Designing a minibinder against a Clostridium pyridoxamine 5'-phosphate oxidase family protein

The target is a pyridoxamine 5'-phosphate oxidase family protein from a Clostridium species, and the sequence used here may be a single domain of it.

Target sequence: MNRQEYDRAASFWTSRESELKRMEPGQLLSKMEEFLTSHNTCALATGSGSFVRCTPLEYEYFRGRMWILTEGGLKFAALRDNSRVSAAVYEPYTGFDSMKGIQITGTAQVAEPGSREFKEYQIHRKEKEGEGAMIPQGLYLLVIHPEKMEGVFGEFLELGYSVRQTVEM

The binder is a 77-residue minibinder with this starting sequence: MLDIDEVVEEALEIAEELRDKNKRLREVTIGDFDVVIYASDDDIDLLVYDDDDNVYFFRRDDDDVYFVYADDDDDDR

The predicted pose of the binder on its target:
Amino acid sequence: MNRQEYDRAASFWTSRESELKRMEPGQLLSKMEEFLTSHNTCALATGSGSFVRCTPLEYEYFRGRMWILTEGGLKFAALRDNSRVSAAVYEPYTGFDSMKGIQITGTAQVAEPGSREFKEYQIHRKEKEGEGAMIPQGLYLLVIHPEKMEGVFGEFLELGYSVRQTVEM
Amino acid sequence: MLDIDEVVEEALEIAEELRDKNKRLREVTIGDFDVVIYASDDDIDLLVYDDDDNVYFFRRDDDDVYFVYADDDDDDR
């Protein structure tokens, strides 16, 4: 493939956005957040130059951000030089009509112990699990700040919408 | 100088603006406090940070505003 062919393939969805039957922005945002809140596993893509990692991680989604506790790993070699990330949350494929998935584009922040984000996470844990909830020592907290969410939901066709929907955050 | 109750009231107005624009999250400085404002369809969460990074968490559920949590940053150092 030459450069023009790559560009044409890359723009397949964006070149067709004016033809999409769109869900109302507020309704769409709520449905995407419901999906993220009801799931607990993502694939986090990190990269710097030619170095690329795709890491399955447990997450929580609350207050507009994706929160990940992690022991470490090669994703930190990418994050050292590049905070741009993508996270995918999806269900196993069982057919086009039942597809459910979201691709998040944004940035990752490493929240230090004693930081505001770390305190916010501790408050969340205590609300959810009670006053005795503790964050295990030796873990890093990643905070993913979404800039864009792109969803594909087969059920949207039955509601009269295109299966692909996009929210800018 | 705004006190924390006045900061909360101003932050709640900003949260309503977020809802009107179909936005969820804003970080803003109000008086001497930094505030993380999250406005969903159902709730508004406010994390109010003072100069020492002590956090005061407020939530509005329907029309009721209530204090949820406070933390003293000196104990975390």
């Amino acid at each position: 493939m030459n450069r023009q062919e790559y560009d044409r393939a890359a723009s397949f969805w964006t070149s067709r956005e004016s033809e999409l039957k769109r869900m109302e922005p507020g309704q769409l945002l709520s449905k995407m957040e419901e999906f993220l809140t009801s799931h607990n596993t993502c694939a986090l893509a990190t990269g710097s130059g030619s170095f690329v990692r795709c890491t399955p991680l447990e997450y929580e989604y609350f207050r507009g951000r994706m929160w990940i506790l992690t022991e470490g790993g090669l994703k930190f070699a990418a994050l050292r030089d590049n905070s741009r990330v993508s996270a995918a949350v999806y269900e196993p494929y069982t057919g086009f009509d039942s597809m459910k998935g979201i691709q998040i584009t944004g940035t990752a922040q490493v929240a230090e112990p004693g930081s505001r984000e770390f305190k916010e996470y501790q408050i969340h844990r205590k609300e959810k699990e009670g006053e005795g909830a503790m964050i295990p020592q030796g873990l890093y907290l990643l905070v993913i700040h979404p800039e864009k969410m792109e969803g594909v939901f087969g059920e949207f066709l039955e509601l009269g919408y295109s299966v692909r929907q996009t929210v800018e955050m | 100088m705004l006190d924390i109750d006045e900061v909360v009231e101003e932050a709640l107005e900003i949260a309503e603006e977020l809802r009107d624009k179909n936005k969820r999250l804003r970080e803003v400085t109000i008086g001497d406090f930094d505030v993380v404002i999250y406005a969903s369809d159902d709730d508004i969460d406010l994390l109010v940070y003072d100069d020492d990074d002590n956090v005061y968490f407020f939530r509005r559920d329907d029309d009721d505003v209530y204090f949820v949590y406070a933390d003293d940053d000196d104990d975390d150092r």

The site on the target includes a helical patch running from P25 to E33, a second helical stretch from R116 to E127, the loop and strand at R63, G64 and R65, and the chain end at E168 and M169. The binder meets it with a five-stranded sheet and nearby loops.

Every structure and outcome here is a computational prediction, and none comes from an experiment. Each trial makes one or more edits to the template, meaning the leading design at that point, and is compared with it.

1. What happens with L47Y + D53P + D71E, in the binder's third strand, fourth strand and a late loop? Result: The modelled interface deteriorates sharply. L47 lies against target R63 and E120, and tyrosine keeps that contact while hydrogen bonding to R63 and reaching target I123. Proline at 53 retains the backbone hydrogen bond to target K119 but gives up the aspartate's packing and salt bridge with target R116. E71, like D71, only grazes the target. Elsewhere, binder E27 gains a salt bridge to R116, while binder Y38 loses its hydrogen bond to target E33. The missing charge at 53 and a proline within a strand are plausible costs, though the edits are not tested separately.

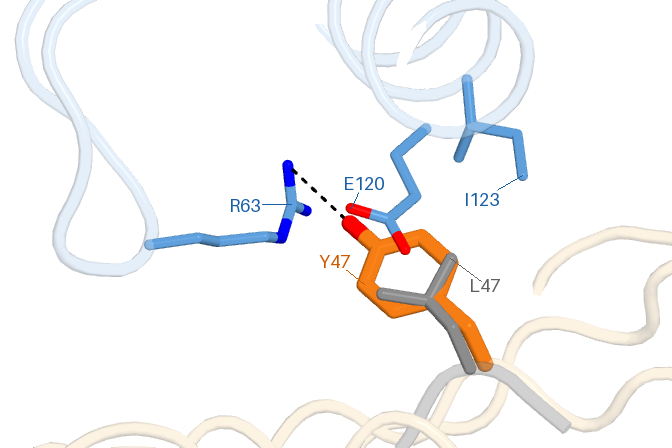
L47Y beside target R63, E120 and I123, with the old side chain in gray, the new one in orange and target residues in blue. Each close-up shows one of several predicted models, with close polar atoms joined by dashes; some don't hold up in repeat predictions, and the text doesn't count them.

2. How does K23R, in the loop before the binder's first strand, compare? Result: It is inferior by the score. Both lysine and arginine hydrogen bond to the backbone of target E168, but only lysine also rests against target M169. The charge is unchanged, so the likely difference is shape: the broad, flat tip of arginine may fit the target's chain end less well.

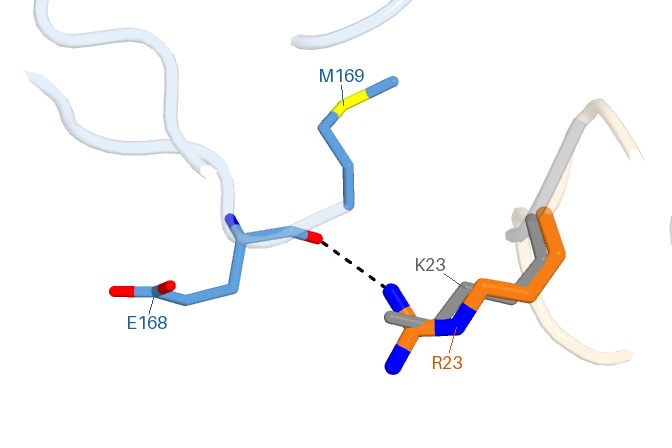
K23R with target E168 and M169.

3. What do Y38F + L47D + D71Q do, in the second strand, third strand and late loop? Result: The modelled interface deteriorates. Without its hydroxyl, F38 cannot hydrogen bond to target E33, and it leaves target G64 while staying against R63. D47 trades leucine's packing for a salt bridge to target R63, which also puts its negative charge near target E120. Q71 gains a hydrogen bond to target Q122. The new polar contacts may not repay the lost packing, but no single edit can be blamed. The template stays.

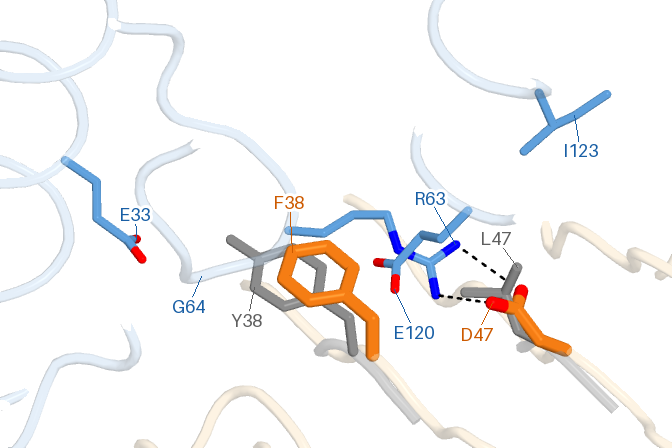
Y38F and L47D with target E33, R63, G64, E120 and I123.

4. What comes of R24K + D34S + D41T, in the loop before the first strand, the second strand and the loop after it? Result: This design is far inferior by the score. K24 keeps the arginine's hydrogen bond to target S30, salt bridge to E33 and contact with L29, but no longer lies along E33. S34 offers target R116 a hydrogen bond where aspartate gives both packing and a salt bridge. T41 only brushes S30, to which D41 hydrogen bonds. Binder K23 also loses its bond to the backbone of target E168. Each edit thins an existing contact, and the losses may add up.

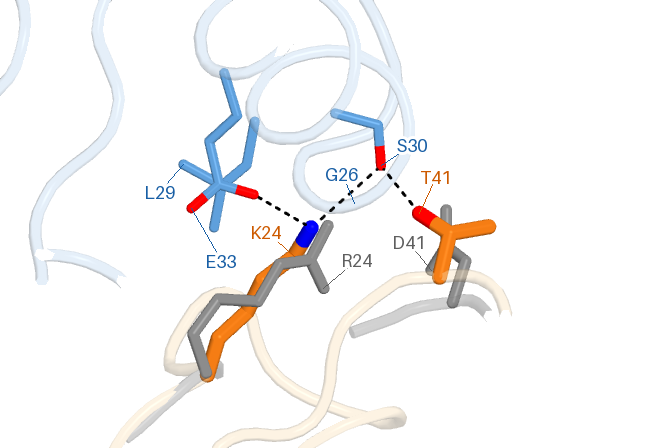
R24K and D41T with target G26, L29, S30 and E33.

5. What is the effect of E27Y, in the first strand? Result: The modelled interface improves. The glutamate sits near target E117, where the two negative charges are expected to repel. Tyrosine removes that pairing and hydrogen bonds to target R65. The gain belongs to this one edit, although it could come from relieved repulsion, the new bond or both. E27Y enters the template.

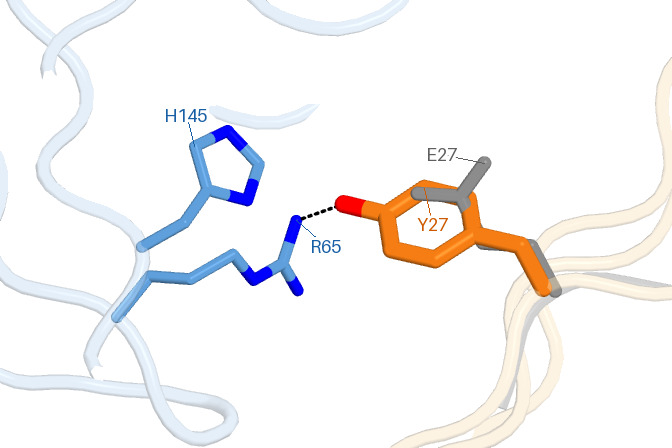
E27Y with target R65 and H145.

6. How does the template respond to V36E + D71E, in the second strand and late loop? Result: The score is essentially unchanged. V36 makes only glancing contact with target R65, whereas glutamate forms salt bridges to both R63 and R65, at the price of approaching target E120. In the current template, D71 lies against target K119 and forms a salt bridge with it. E71 pairs with target K126 instead, and binder D73 takes over K119. Extra salt bridges bring no net gain here, perhaps because repulsion and the cost of shedding water offset them. Neither edit is kept.

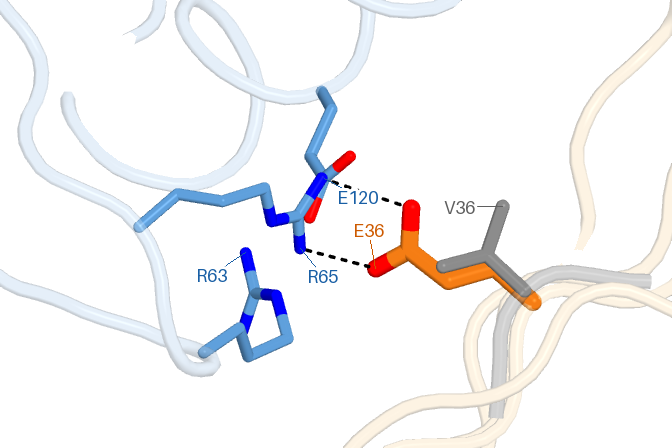
V36E with target R63, R65 and E120.

7. What follows from D45E + Y49W + D53E, across the third and fourth strands? Result: The modelled interface holds about level. E45 reproduces the aspartate's packing and salt bridge with target R63. W49 loses the tyrosine's hydrogen bond to the backbone of target R116 but spreads over both R116 and K119. E53 keeps the salt bridge to R116, while losing its packing there and the backbone bond to K119. Preserving the acids and an aromatic ring seems enough for the set to be tolerated, but it is not adopted.

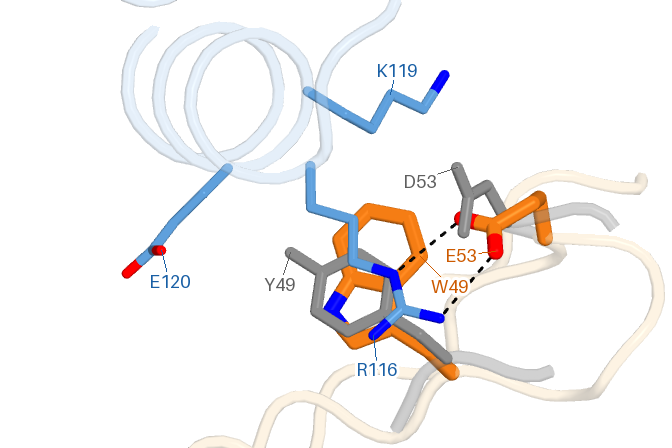
Y49W and D53E with target R116, K119 and E120.

8. What does L25E do in the first strand? Result: The modelled interface deteriorates by a wide margin. Leucine sits against target R65. A glutamate might be expected to pair with that arginine, yet it hardly makes contact. The neighbouring binder loop suffers too, as N22 leaves target P25 and G26 and K23 loses its bond to the backbone of target E168. Leucine's nonpolar bulk probably both covers the arginine and helps seat this loop.

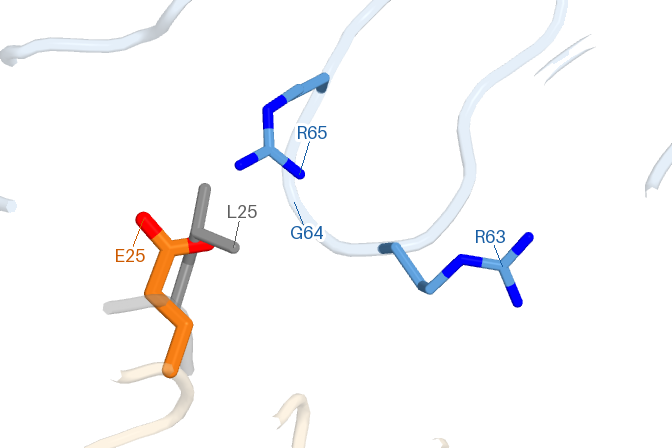
L25E with target R63, G64 and R65.

9. How does V36H fare in the second strand? Result: By the score, it is inferior to the template. Valine's faint contact with target R65 gives way to a histidine ring against target R116. Meanwhile, binder R24 and Y38 lose their hydrogen bonds to target S30 and E33, and binder L47 comes away from target R63. The ring may shift the sheet enough to cost more than it adds.

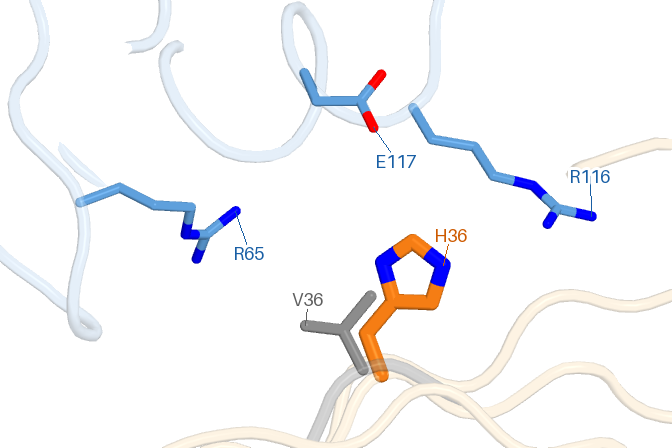
V36H with target R65, R116 and E117.

10. What about V36E + I37V + D41P, in the second strand and the loop after it? Result: This combination is superior by the score. E36 again replaces a marginal contact with salt bridges to target R63 and R65, close to E120. Position 37 has no consistent target contact with either side chain, and P41 gives up the aspartate's hydrogen bond to target S30. Binder K23 gains a bond to the backbone of target M169, while binder Y38 lets go of target E33 and G64. Since V36E brings no gain alongside D71E in trial 6, it cannot simply take the credit; the smaller valine or a stiffer loop may contribute. All three edits join the template.

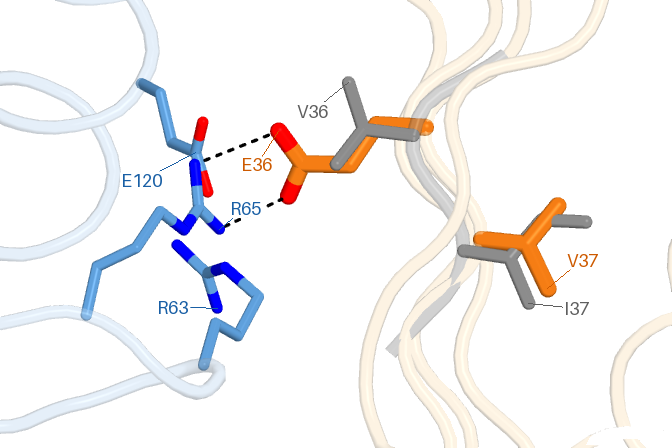
V36E and I37V with target R63, R65 and E120.

11. Does E10K, in the binder's first helix, make a difference? Result: The score stays about where it is. Neither side chain makes lasting contact with the target, which probably explains why even a charge reversal passes unnoticed. The template keeps E10.

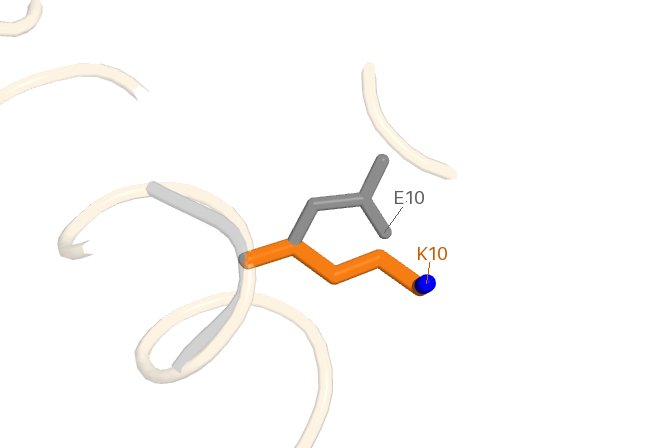
E10K, with no target residue near enough to draw.

12. What do the loop edits D42E + D73E bring? Result: There is no appreciable change in the modelled interface. Both lengthen an acidic side chain by one carbon, and neither position engages the target consistently before or after. They are not carried forward.

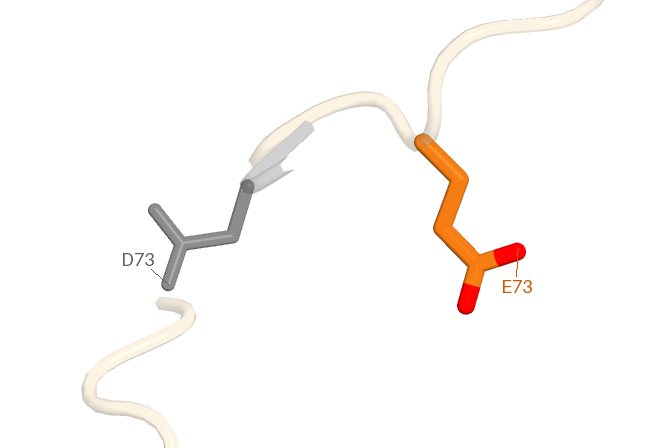
D73E, with the old binder laid onto the new pose and no target residue near enough to draw.

13. Where do N22A + F67L + D71E lead, in the loop before the first strand, the fifth strand and the late loop? Result: The design is on a par with the template. N22 rests against target G26, while alanine touches P25 instead. Position 67 stays off the interface, and E71 keeps the aspartate's salt bridge to target K119. Binder Y38 regains its bond to target E33, but binder K23 loses its bond to the E168 backbone and binder R24 no longer lies along E33. Gains and losses may cancel, and the template is unchanged.

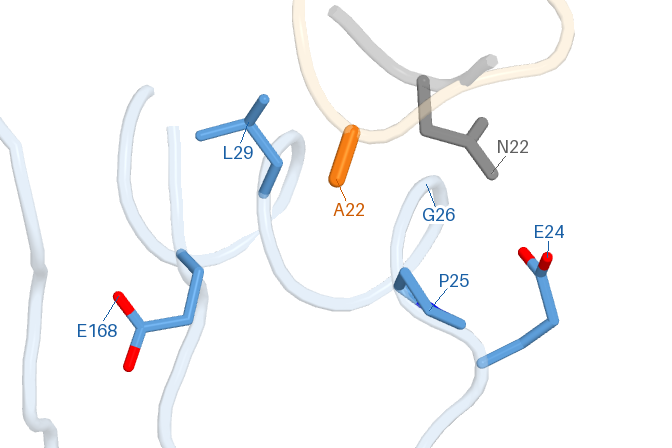
N22A with target E24, P25, G26, L29 and E168.

14. How does N22A + S40T compare, with the latter edit in the second strand? Result: The modelled interface deteriorates. A22 again moves from target G26 to P25, and T40 just reaches target E33, where serine has no regular contact. Binder R24 gains a bond to the G26 backbone, and binder Y38 recovers target E33 and G64. However, binder K23 loses its backbone bonds to target E168 and M169 and its packing against M169. The E168 bond disappears in both designs containing A22, suggesting that asparagine helps position the lysine.

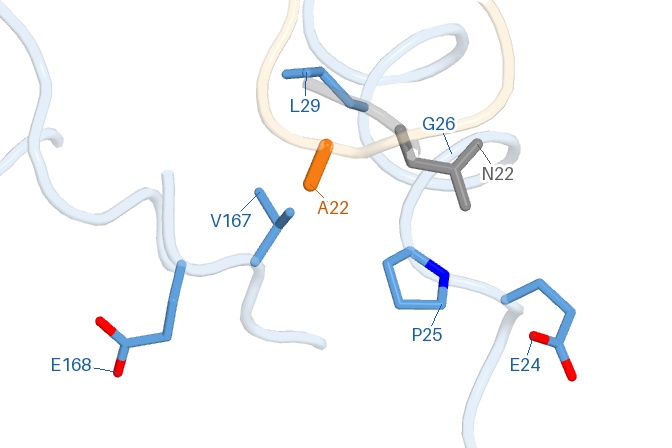
N22A with target E24, P25, G26, L29, V167 and E168.

15. What does D75Y do in the binder's tail? Result: It scores much like the template. Neither aspartate nor tyrosine settles against the target, so the ring apparently finds nothing to cover. Binder V55 loses contact with target I123 without a clear penalty. The edit is left out.

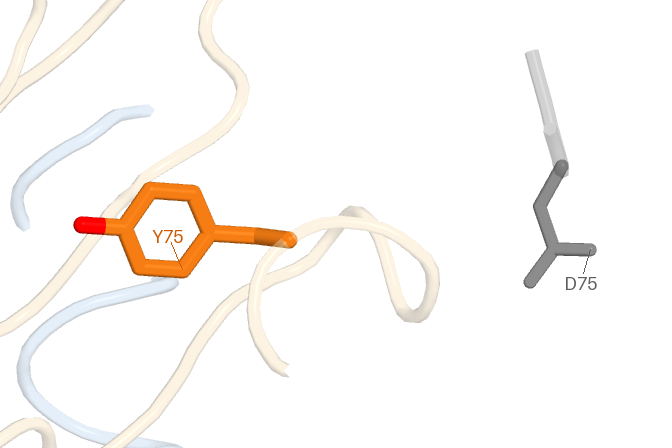
D75Y, with the old binder laid onto the new pose and no target residue near enough to draw.

16. What comes of F67L + D71E, in the fifth strand and late loop? Result: The modelled interface improves, and both edits enter the template. Position 67 remains away from the target, and E71 forms the same salt bridge to target K119 as D71, so the contacts do not explain the gain or divide it between the edits. Trial 13 differs only by N22A and shows no gain, which argues for keeping the asparagine.

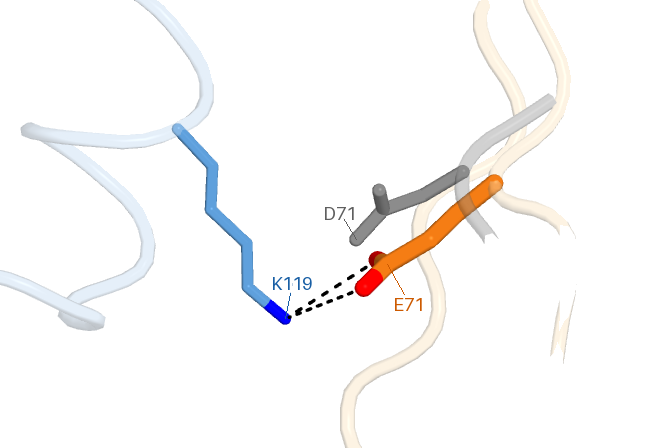
D71E with target K119.

The best design overall is the one from trial 16, carrying E27Y + V36E + I37V + D41P + F67L + D71E. It is far superior to the start by the score, and its interface is predicted with confidence.

Final sequence: MLDIDEVVEEALEIAEELRDKNKRLRYVTIGDFDVEVYASPDDIDLLVYDDDDNVYFFRRDDDDVYLVYAEDDDDDR

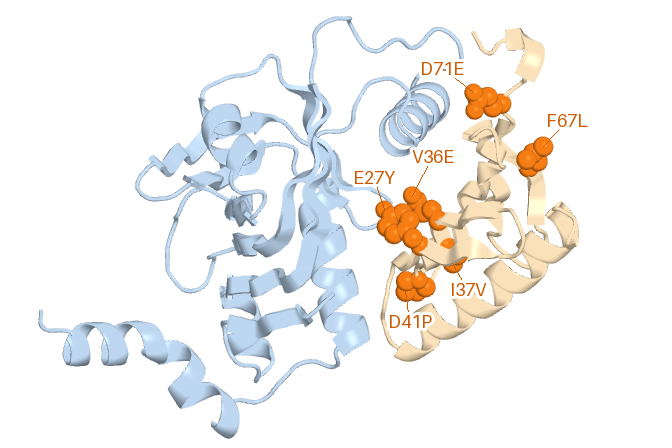
The whole final complex, with the target in pale blue, the binder in pale orange and side chains that differ from the start as orange spheres.

For this target, the predictions favor a sheet that meets its basic residues with both acids and nonpolar surface. Binder D34 and D53 pair with target R116, D45 with R63, E36 with R63 and R65, and E71 with K119, although E36 and E71 appear in improved designs only with other edits. Among these charges, binder L25 covers target R65, Y38 and L47 lie against R63, and an aromatic ring at 49 covers R116. Binder V55, F57 and Y69 gather around target I123, and binder R59 pairs with target E127.

The clearest single gain is tyrosine at binder position 27, which bonds to target R65 and removes an acid from beside target E117. In the preceding binder loop, the predictions favor asparagine at 22 and lysine at 23, facing the target's chain end, with R24 retained against target L29 and E33. They disfavor glutamate at 25, arginine at 23 and histidine at 36, as well as combinations that strip the acid from 34 or 53 or put one at 47. Edits at binder positions 10, 42, 73 and 75 make little predicted difference.